# Fitting an antibody Fv to the toxin RelE

An arginine on a helix of RelE, an addiction module toxin from Bacilli, reaches between the heavy (VH) and light (VL) domains of the starting antibody. Around it lie a helical face, short strands and a charged loop.

Target sequence: MAKVFFWKEAEKDYKKLDGMLKQWVDAAGERLRIRGSEIGKDLGNTTYSKLAGFKELKNQKLGIRLIFKPTTDNQIEIIEIVAIGKREEEKVFLTAEKRRKKHL

Starting Fv: VH: EVQLVESGGGLIQPGGSLRLSCAASGFTISNAIMSWVRQAPGKGLEWVSVIIKGDNTFYADSVKGRFTISRDNSKNTLYLQMSSLRAEDTAVYYCARERLYGLQYWGQGTMVTVSS VL: DIQMTQSPFTLSASVGDRVTITCRASQSIPDALNWYQQKPGKAPKLLIYAADNLQSGVPSRFSGSESGTDFTLTISSLQPEDFATYYCQQDLGESITFGQGTKVEIK

The predicted pose of the binder on its target:
Amino acid sequence: MAKVFFWKEAEKDYKKLDGMLKQWVDAAGERLRIRGSEIGKDLGNTTYSKLAGFKELKNQKLGIRLIFKPTTDNQIEIIEIVAIGKREEEKVFLTAEKRRKKHL
Amino acid sequence: EVQLVESGGGLIQPGGSLRLSCAASGFTISNAIMSWVRQAPGKGLEWVSVIIKGDNTFYADSVKGRFTISRDNSKNTLYLQMSSLRAEDTAVYYCARERLYGLQYWGQGTMVTVSS
Amino acid sequence: DIQMTQSPFTLSASVGDRVTITCRASQSIPDALNWYQQKPGKAPKLLIYAADNLQSGVPSRFSGSESGTDFTLTISSLQPEDFATYYCQQDLGESITFGQGTKVEIK
């Protein structure tokens, strides 16, 4: 199984969510822990090249995205939750890019 | 260009063993989420087993202890080792790849018949 | 395990009809619900993922929705190629489970 961690900034994103959105994020985290990062969509294509190696999960009805970074440590997949955003798709990607810079 | 091709099905007596293979092309199987799904004649779909990164595996209760999912990364091939076969295991067996969300890629299936 | 109860088992409809198929989860699965189409002698095909996302190449007449633990697949105007069996499937937990299937037949 994967190990799932929130970046400090993503924990703050999570705390701002209402109960329904928190339930979705909790379920998304559990899916990542059990199934691993292959359920996520790759980022860092032509649109968001600075997010190479990052992935997303999303819910269209709730208008929410979860941006994460998968890595491997001693054959165990590590999944770091980088950003959680609602309302605006582009805003969460810009936030993740900014946070990526801080964590370099 | 993703393709999955199952093989190894056939007629077997109850209590017997059989190994199914699923040859993958167009992607590397080693880190993929791969499942076996079966369908008895005239019946619905039934999930059988999954293998995920790090070779963690899960099984449906109906096959636990009798079936083993595995993969050979050098051959890019998924396996289902079936033992202690029963009549209710008679089905078409599909391999499928889970990607993004859901089982996006499926093979054609291979038929397993368990009968005296 | 999470049980998926699909209804109806069989549905008769004419070309051009609006078709609705429902699936109920035995517990909360937020959007972890997928829909598949299967024609006789063929492997299933993914139509809808994560409750309401249309898979690439699937016609826009297909849509998905959710309300609590109830999930709906809708075909807005049934076409001849849509006569098939449809399955819902949850993928939240370690095991995944399918609904029993809904066969859509020509009236």

Every structure and effect described here comes from computer prediction, not from measurement. Numbering is sequential along each chain, and each candidate is compared with the baseline, the best design so far.

## 1. VL p.Asp52Gln

VL Asp52, in CDR-L2, hydrogen-bonds to the backbone of target Lys61. Compared with the baseline, p.Asp52Gln is predicted to preserve affinity. Glutamine rests against Lys61 without the bond, which therefore seems dispensable. The baseline stays.

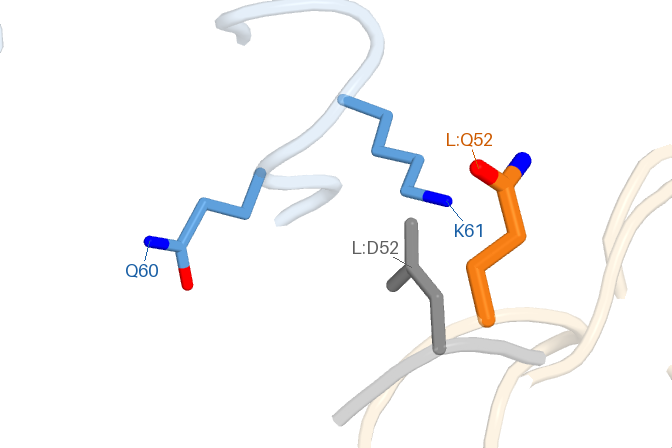
VL p.Asp52Gln near target Gln60 and Lys61, with the old side chain gray, the new one orange and target residues blue. Only one of the repeated predictions is pictured each time, with dashes for its possible hydrogen bonds; only those that persist from model to model count as bonds in the text.

## 2. VH p.Phe58Tyr

VH Phe58, in CDR-H2, lies against target Met1 and Ile34. Carrying p.Phe58Tyr, the modelled complex appears as stable as the baseline. Tyrosine only grazes both residues, suggesting that this hydrophobic contact contributes little. Phenylalanine remains.

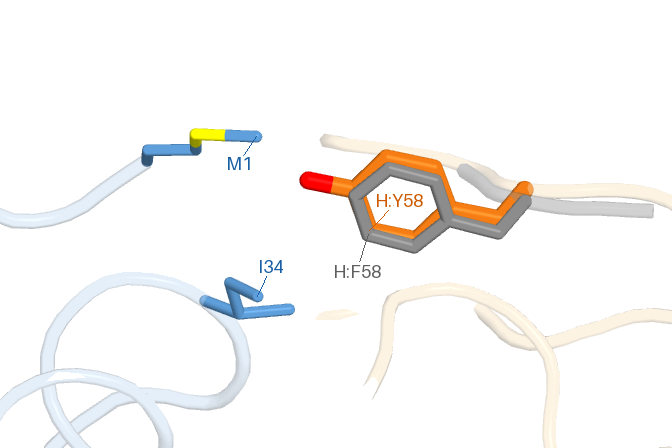
VH p.Phe58Tyr beside target Met1 and Ile34.

## 3. VL p.Asn53Asp

VL Asn53, in CDR-L2, touches target Gln60. The computed effect of p.Asn53Asp on binding is unfavorable, and it is dropped. No reliable pose emerges, so contacts cannot explain the loss, though a new negative charge beside VL Asp52 may be unwelcome.

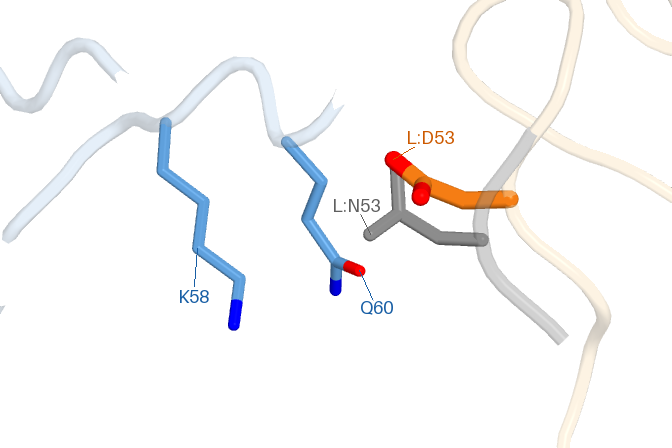
VL p.Asn53Asp near target Lys58 and Gln60.

## 4. VH p.Tyr101Phe

VH Tyr101, in CDR-H3, sits against target Arg31 and Leu57. Introducing p.Tyr101Phe leaves predicted affinity unchanged. Phenylalanine keeps both contacts, so the hydroxyl appears unnecessary in this baseline. Tyrosine stays.

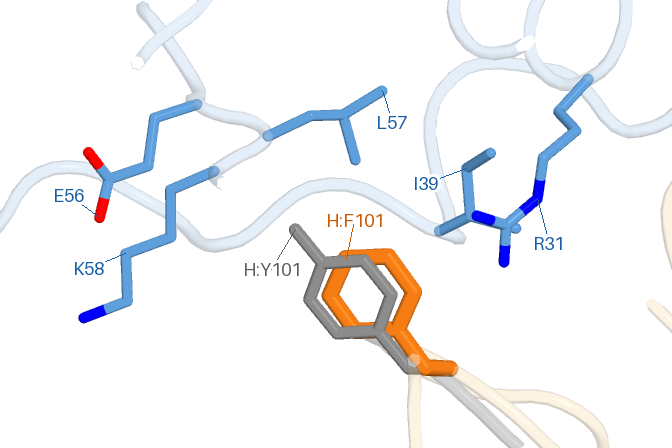
VH p.Tyr101Phe among target Arg31, Ile39, Glu56, Leu57 and Lys58.

## 5. VL p.Glu94Trp

VL Glu94, in CDR-L3, contacts target Met1 and Ile34. With p.Glu94Trp, the modelled complex seems more loosely bound, and the mutation is discarded. The binder's placement becomes uncertain. The bulky indole may not fit, or the lost charge may matter near target Arg35.

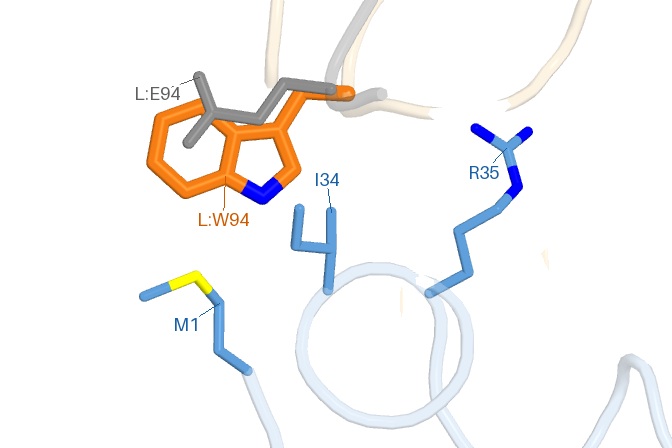
VL p.Glu94Trp near target Met1, Ile34 and Arg35.

## 6. VH p.Phe58Gly

This mutation removes the VH ring that meets target Met1 and Ile34. Versus the baseline, p.Phe58Gly is predicted to be an equally good binder. Glycine makes no lasting target contact, and some polar contacts elsewhere lapse. As with tyrosine, the result suggests that little depends on this side chain. The baseline stands.

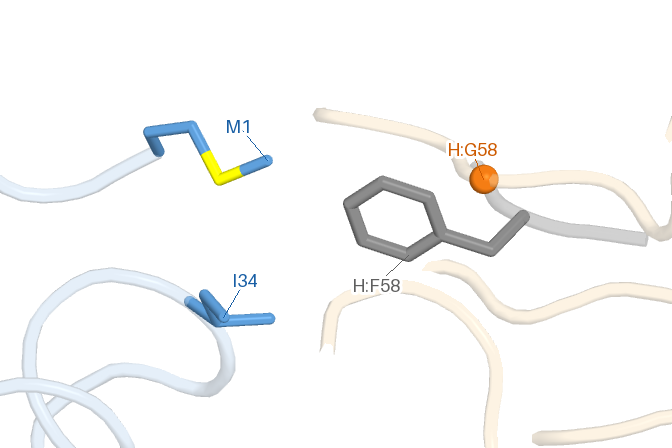
VH p.Phe58Gly beside target Met1 and Ile34.

## 7. VH p.Leu100Pro

VH Leu100, in CDR-H3, forms a backbone-to-backbone hydrogen bond with target Glu38 and leans on Lys41. The mutation p.Leu100Pro is predicted to reduce affinity and is rejected. It yields no trustworthy pose. Proline lacks an amide hydrogen and stiffens the chain, either of which could upset the backbone pairing.

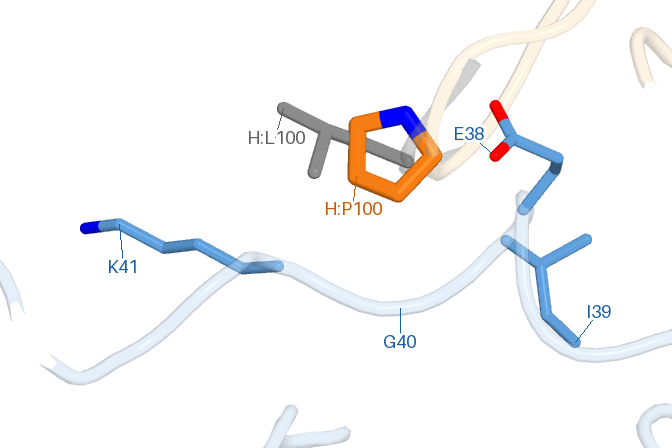
VH p.Leu100Pro, laid onto the earlier design's pose, beside target Glu38 through Lys41.

## 8. VH p.Leu100Ser

Serine offers a small polar replacement for the same leucine beside target Glu38 and Lys41. Carrying p.Leu100Ser, the predicted complex appears as stable as the baseline. The Lys41 contact goes while the Glu38 bond survives, suggesting that the backbone matters more than leucine's bulk. The baseline is unchanged.

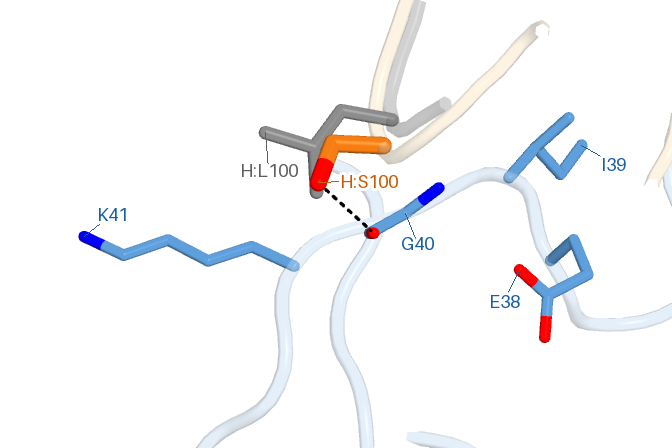
VH p.Leu100Ser beside target Glu38 through Lys41.

## 9. VL p.Gly93Pro

VL Gly93, in CDR-L3, hydrogen-bonds through its backbone to target Arg35. The predicted effect of p.Gly93Pro is unfavorable, so glycine stays. The model cannot settle on a pose; proline's ring may prevent the loop shape that this bond needs.

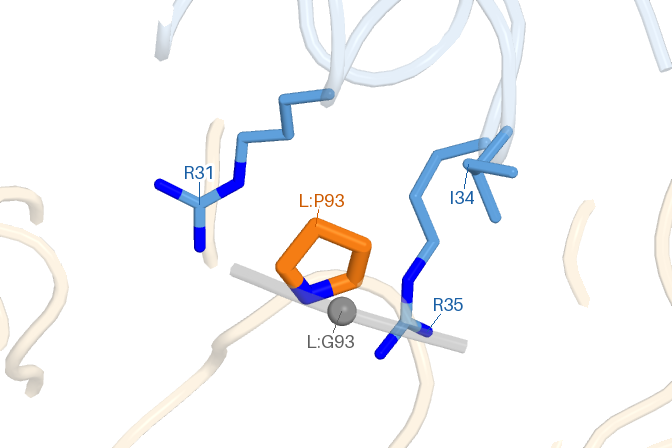
VL p.Gly93Pro near target Arg31, Ile34 and Arg35.

## 10. VL p.Pro30Trp

VL Pro30, in CDR-L1, touches only Ala27 on the target helix. Introducing p.Pro30Trp greatly increases predicted affinity, and this candidate becomes the baseline.

Tryptophan spreads across target Met20, Gln23, Trp24, Ala27 and Leu62. Its broad ring probably buries a largely hydrophobic patch that proline leaves uncovered. Neighboring VL Asp31 loses its hydrogen bonds to target Trp24 and Asn59, a cost apparently outweighed by the new packing.

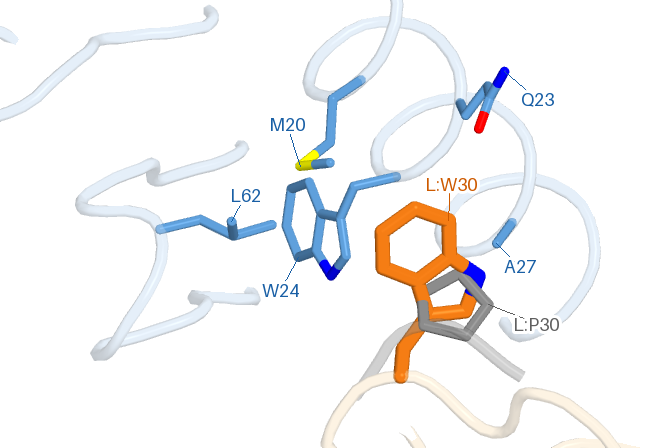
VL p.Pro30Trp with target Met20, Gln23, Trp24, Ala27 and Leu62.

## 11. VL p.Leu92Ile

In the new baseline, VL Leu92 of CDR-L3 only brushes target Arg31. With p.Leu92Ile, the modelled complex seems just as tightly bound. Isoleucine is equally distant, so reshaping this side chain probably changes little at the interface. Leucine is retained.

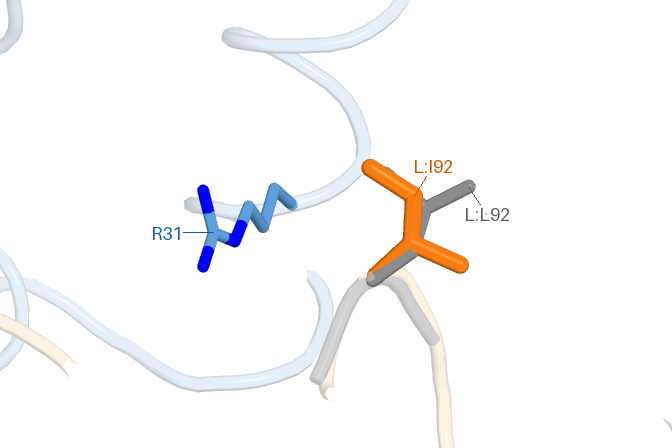
VL p.Leu92Ile near target Arg31.

## 12. VL p.Gly93Asn

This mutation adds a side chain where VL Gly93 bonds to target Arg35. Versus the baseline, p.Gly93Asn is expected to bind equally well and is not adopted. Asparagine keeps the backbone bond and touches target Ile34, while VL Glu94 loses its own bond to Arg35. Taken with proline, this suggests room for a side chain, provided the backbone can still bond.

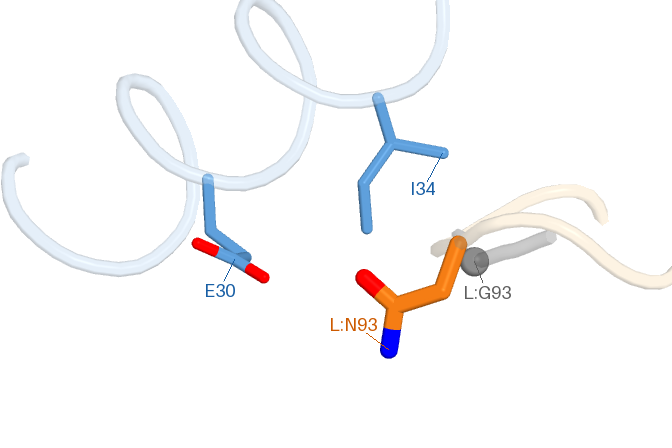
VL p.Gly93Asn near target Glu30 and Ile34.

## 13. VH p.Leu100Glu

VH Leu100 still pairs with the backbone of target Glu38 and touches Lys41. The mutation p.Leu100Glu is predicted to enhance affinity and joins VL Trp30 in the baseline.

Glutamate keeps the Glu38 bond, adds a backbone bond to target Gly40 and forms a salt bridge with Lys41, despite the like charge of target Asp42 nearby. VH Tyr101 also settles against Gly40 and Lys41. Closer backbone pairing or the salt bridge could explain the gain; this candidate alone cannot separate them.

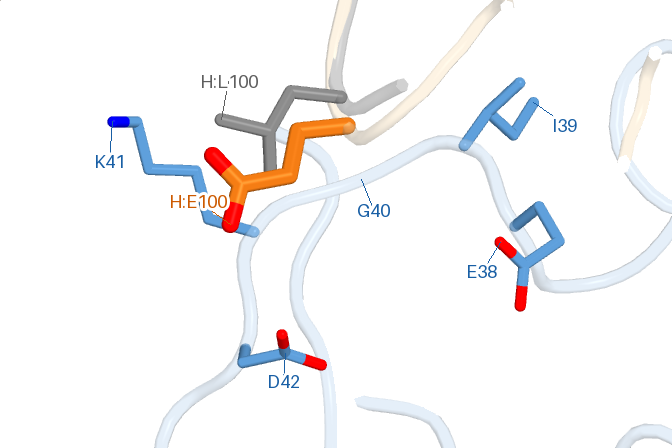
VH p.Leu100Glu beside target Glu38 through Asp42.

## 14. VL p.Ile96Glu

VL Ile96, in CDR-L3, scarcely reaches target Arg35. Carrying p.Ile96Glu, the computed complex appears as stable as the baseline. Glutamate forms a salt bridge with Arg35, but VL Glu94 loses its bond to that arginine and its contact with target Ile34. The changes may cancel, and isoleucine stays.

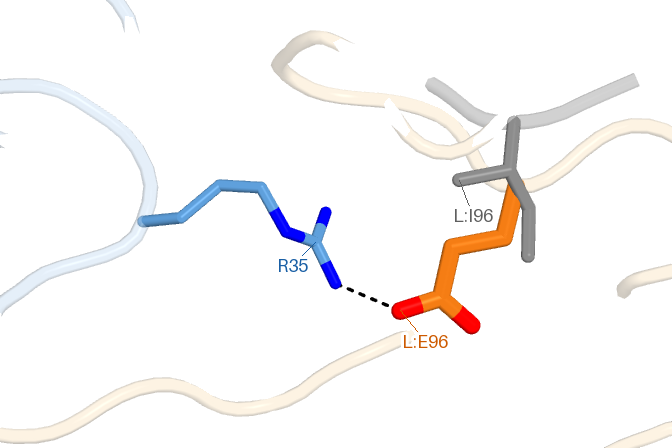
VL p.Ile96Glu near target Arg35.

## 15. VH p.Glu100Gly

VH Glu100 bonds to the backbone of target Glu38 and Gly40 and pairs its charge with Lys41. The predicted effect of p.Glu100Gly is neutral, so glutamate remains. Glycine loses the salt bridge yet keeps both backbone bonds. The advantage over leucine therefore probably lies in backbone pairing, including the Gly40 bond that leucine and serine lack.

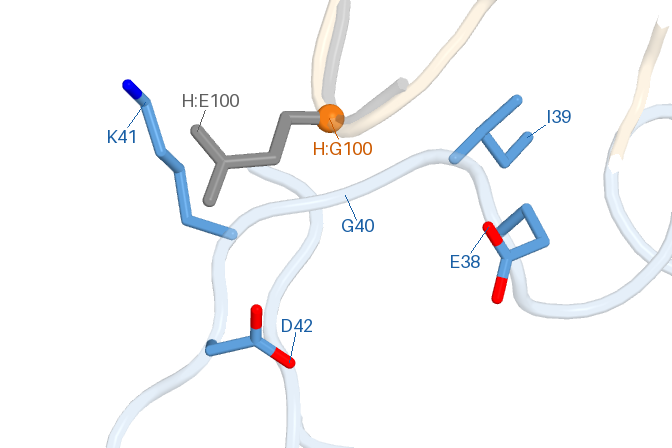
VH p.Glu100Gly beside target Glu38 through Asp42.

## 16. VH p.Glu100Pro

Proline now replaces the glutamate that runs alongside target Glu38, Gly40 and Lys41. Introducing p.Glu100Pro sharply decreases predicted affinity, and it is rejected. Proline keeps the Gly40 bond and touches Lys41, but loses the salt bridge and the Glu38 bond. Since glycine manages without the salt bridge, the likely cause is proline's inability to donate a backbone hydrogen bond to Glu38.

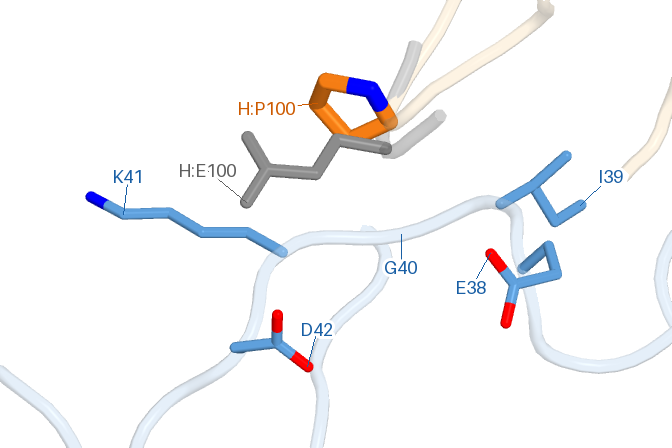
VH p.Glu100Pro beside target Glu38 through Asp42.

## 17. VL p.Asp31Tyr

VL Asp31, next to Trp30 in CDR-L1, rests on target Asn59. With p.Asp31Tyr, the predicted complex seems more loosely bound, and aspartate stays.

Tyrosine reaches target Met20, Trp24 and Leu62, and the pose shifts. VH Glu100 gains backbone bonds, but VH Arg97 and Arg99 lose their salt bridges to target Glu38, and Arg99 also loses Asp42. A second ring on the patch that Trp30 covers may pull the Fv out of alignment.

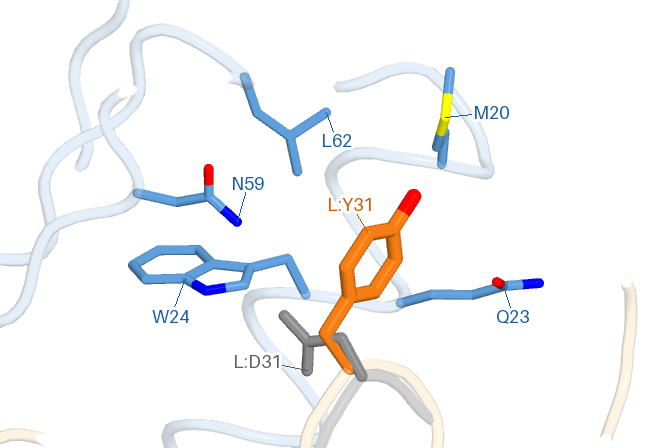
VL p.Asp31Tyr, with the old binder laid onto the new pose, near target Met20, Gln23, Trp24, Asn59 and Leu62.

## What the predictions favor

The best design carries VL p.Pro30Trp and VH p.Leu100Glu. It is predicted to bind far better than the start, with moderate confidence in the modelled interface.

Final Fv: VH: EVQLVESGGGLIQPGGSLRLSCAASGFTISNAIMSWVRQAPGKGLEWVSVIIKGDNTFYADSVKGRFTISRDNSKNTLYLQMSSLRAEDTAVYYCAREREYGLQYWGQGTMVTVSS VL: DIQMTQSPFTLSASVGDRVTITCRASQSIWDALNWYQQKPGKAPKLLIYAADNLQSGVPSRFSGSESGTDFTLTISSLQPEDFATYYCQQDLGESITFGQGTKVEIK

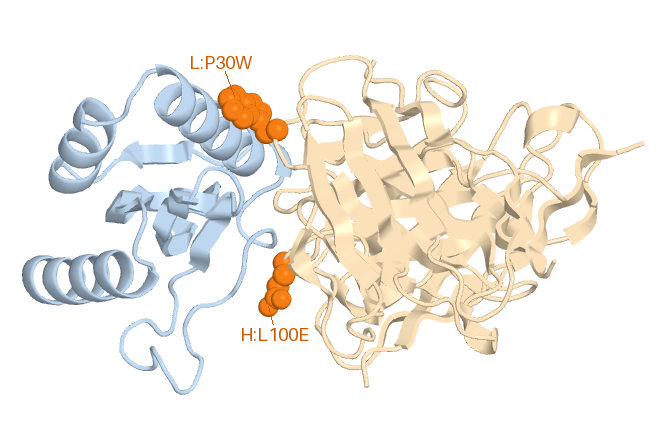
The final complex, with the target pale blue, the binder pale orange and the side chains that differ from the start as orange spheres.

The predictions favor a large aromatic at VL 30, covering the target patch around Met20, Trp24 and Leu62. At VH 100 they favor a backbone that pairs with target Glu38 and Gly40, which glutamate and glycine both provide.

Around these anchors, the best design matches the target's charges. VH Glu98 meets target Arg35, VL Asp91 meets Arg31, and VH Arg97 and Arg99 face the loop's acidic residues, although none of these binder residues is mutated here. VH 101 accepts either ring tried, VL 93 accepts glycine or asparagine, and VH 58 seems undemanding.

The changes to avoid are proline at VH 100 or VL 93, tryptophan at VL 94, aspartate at VL 53, and tyrosine at VL 31 beside Trp30. An added contact is predicted to help only when it is not paid for with more important ones.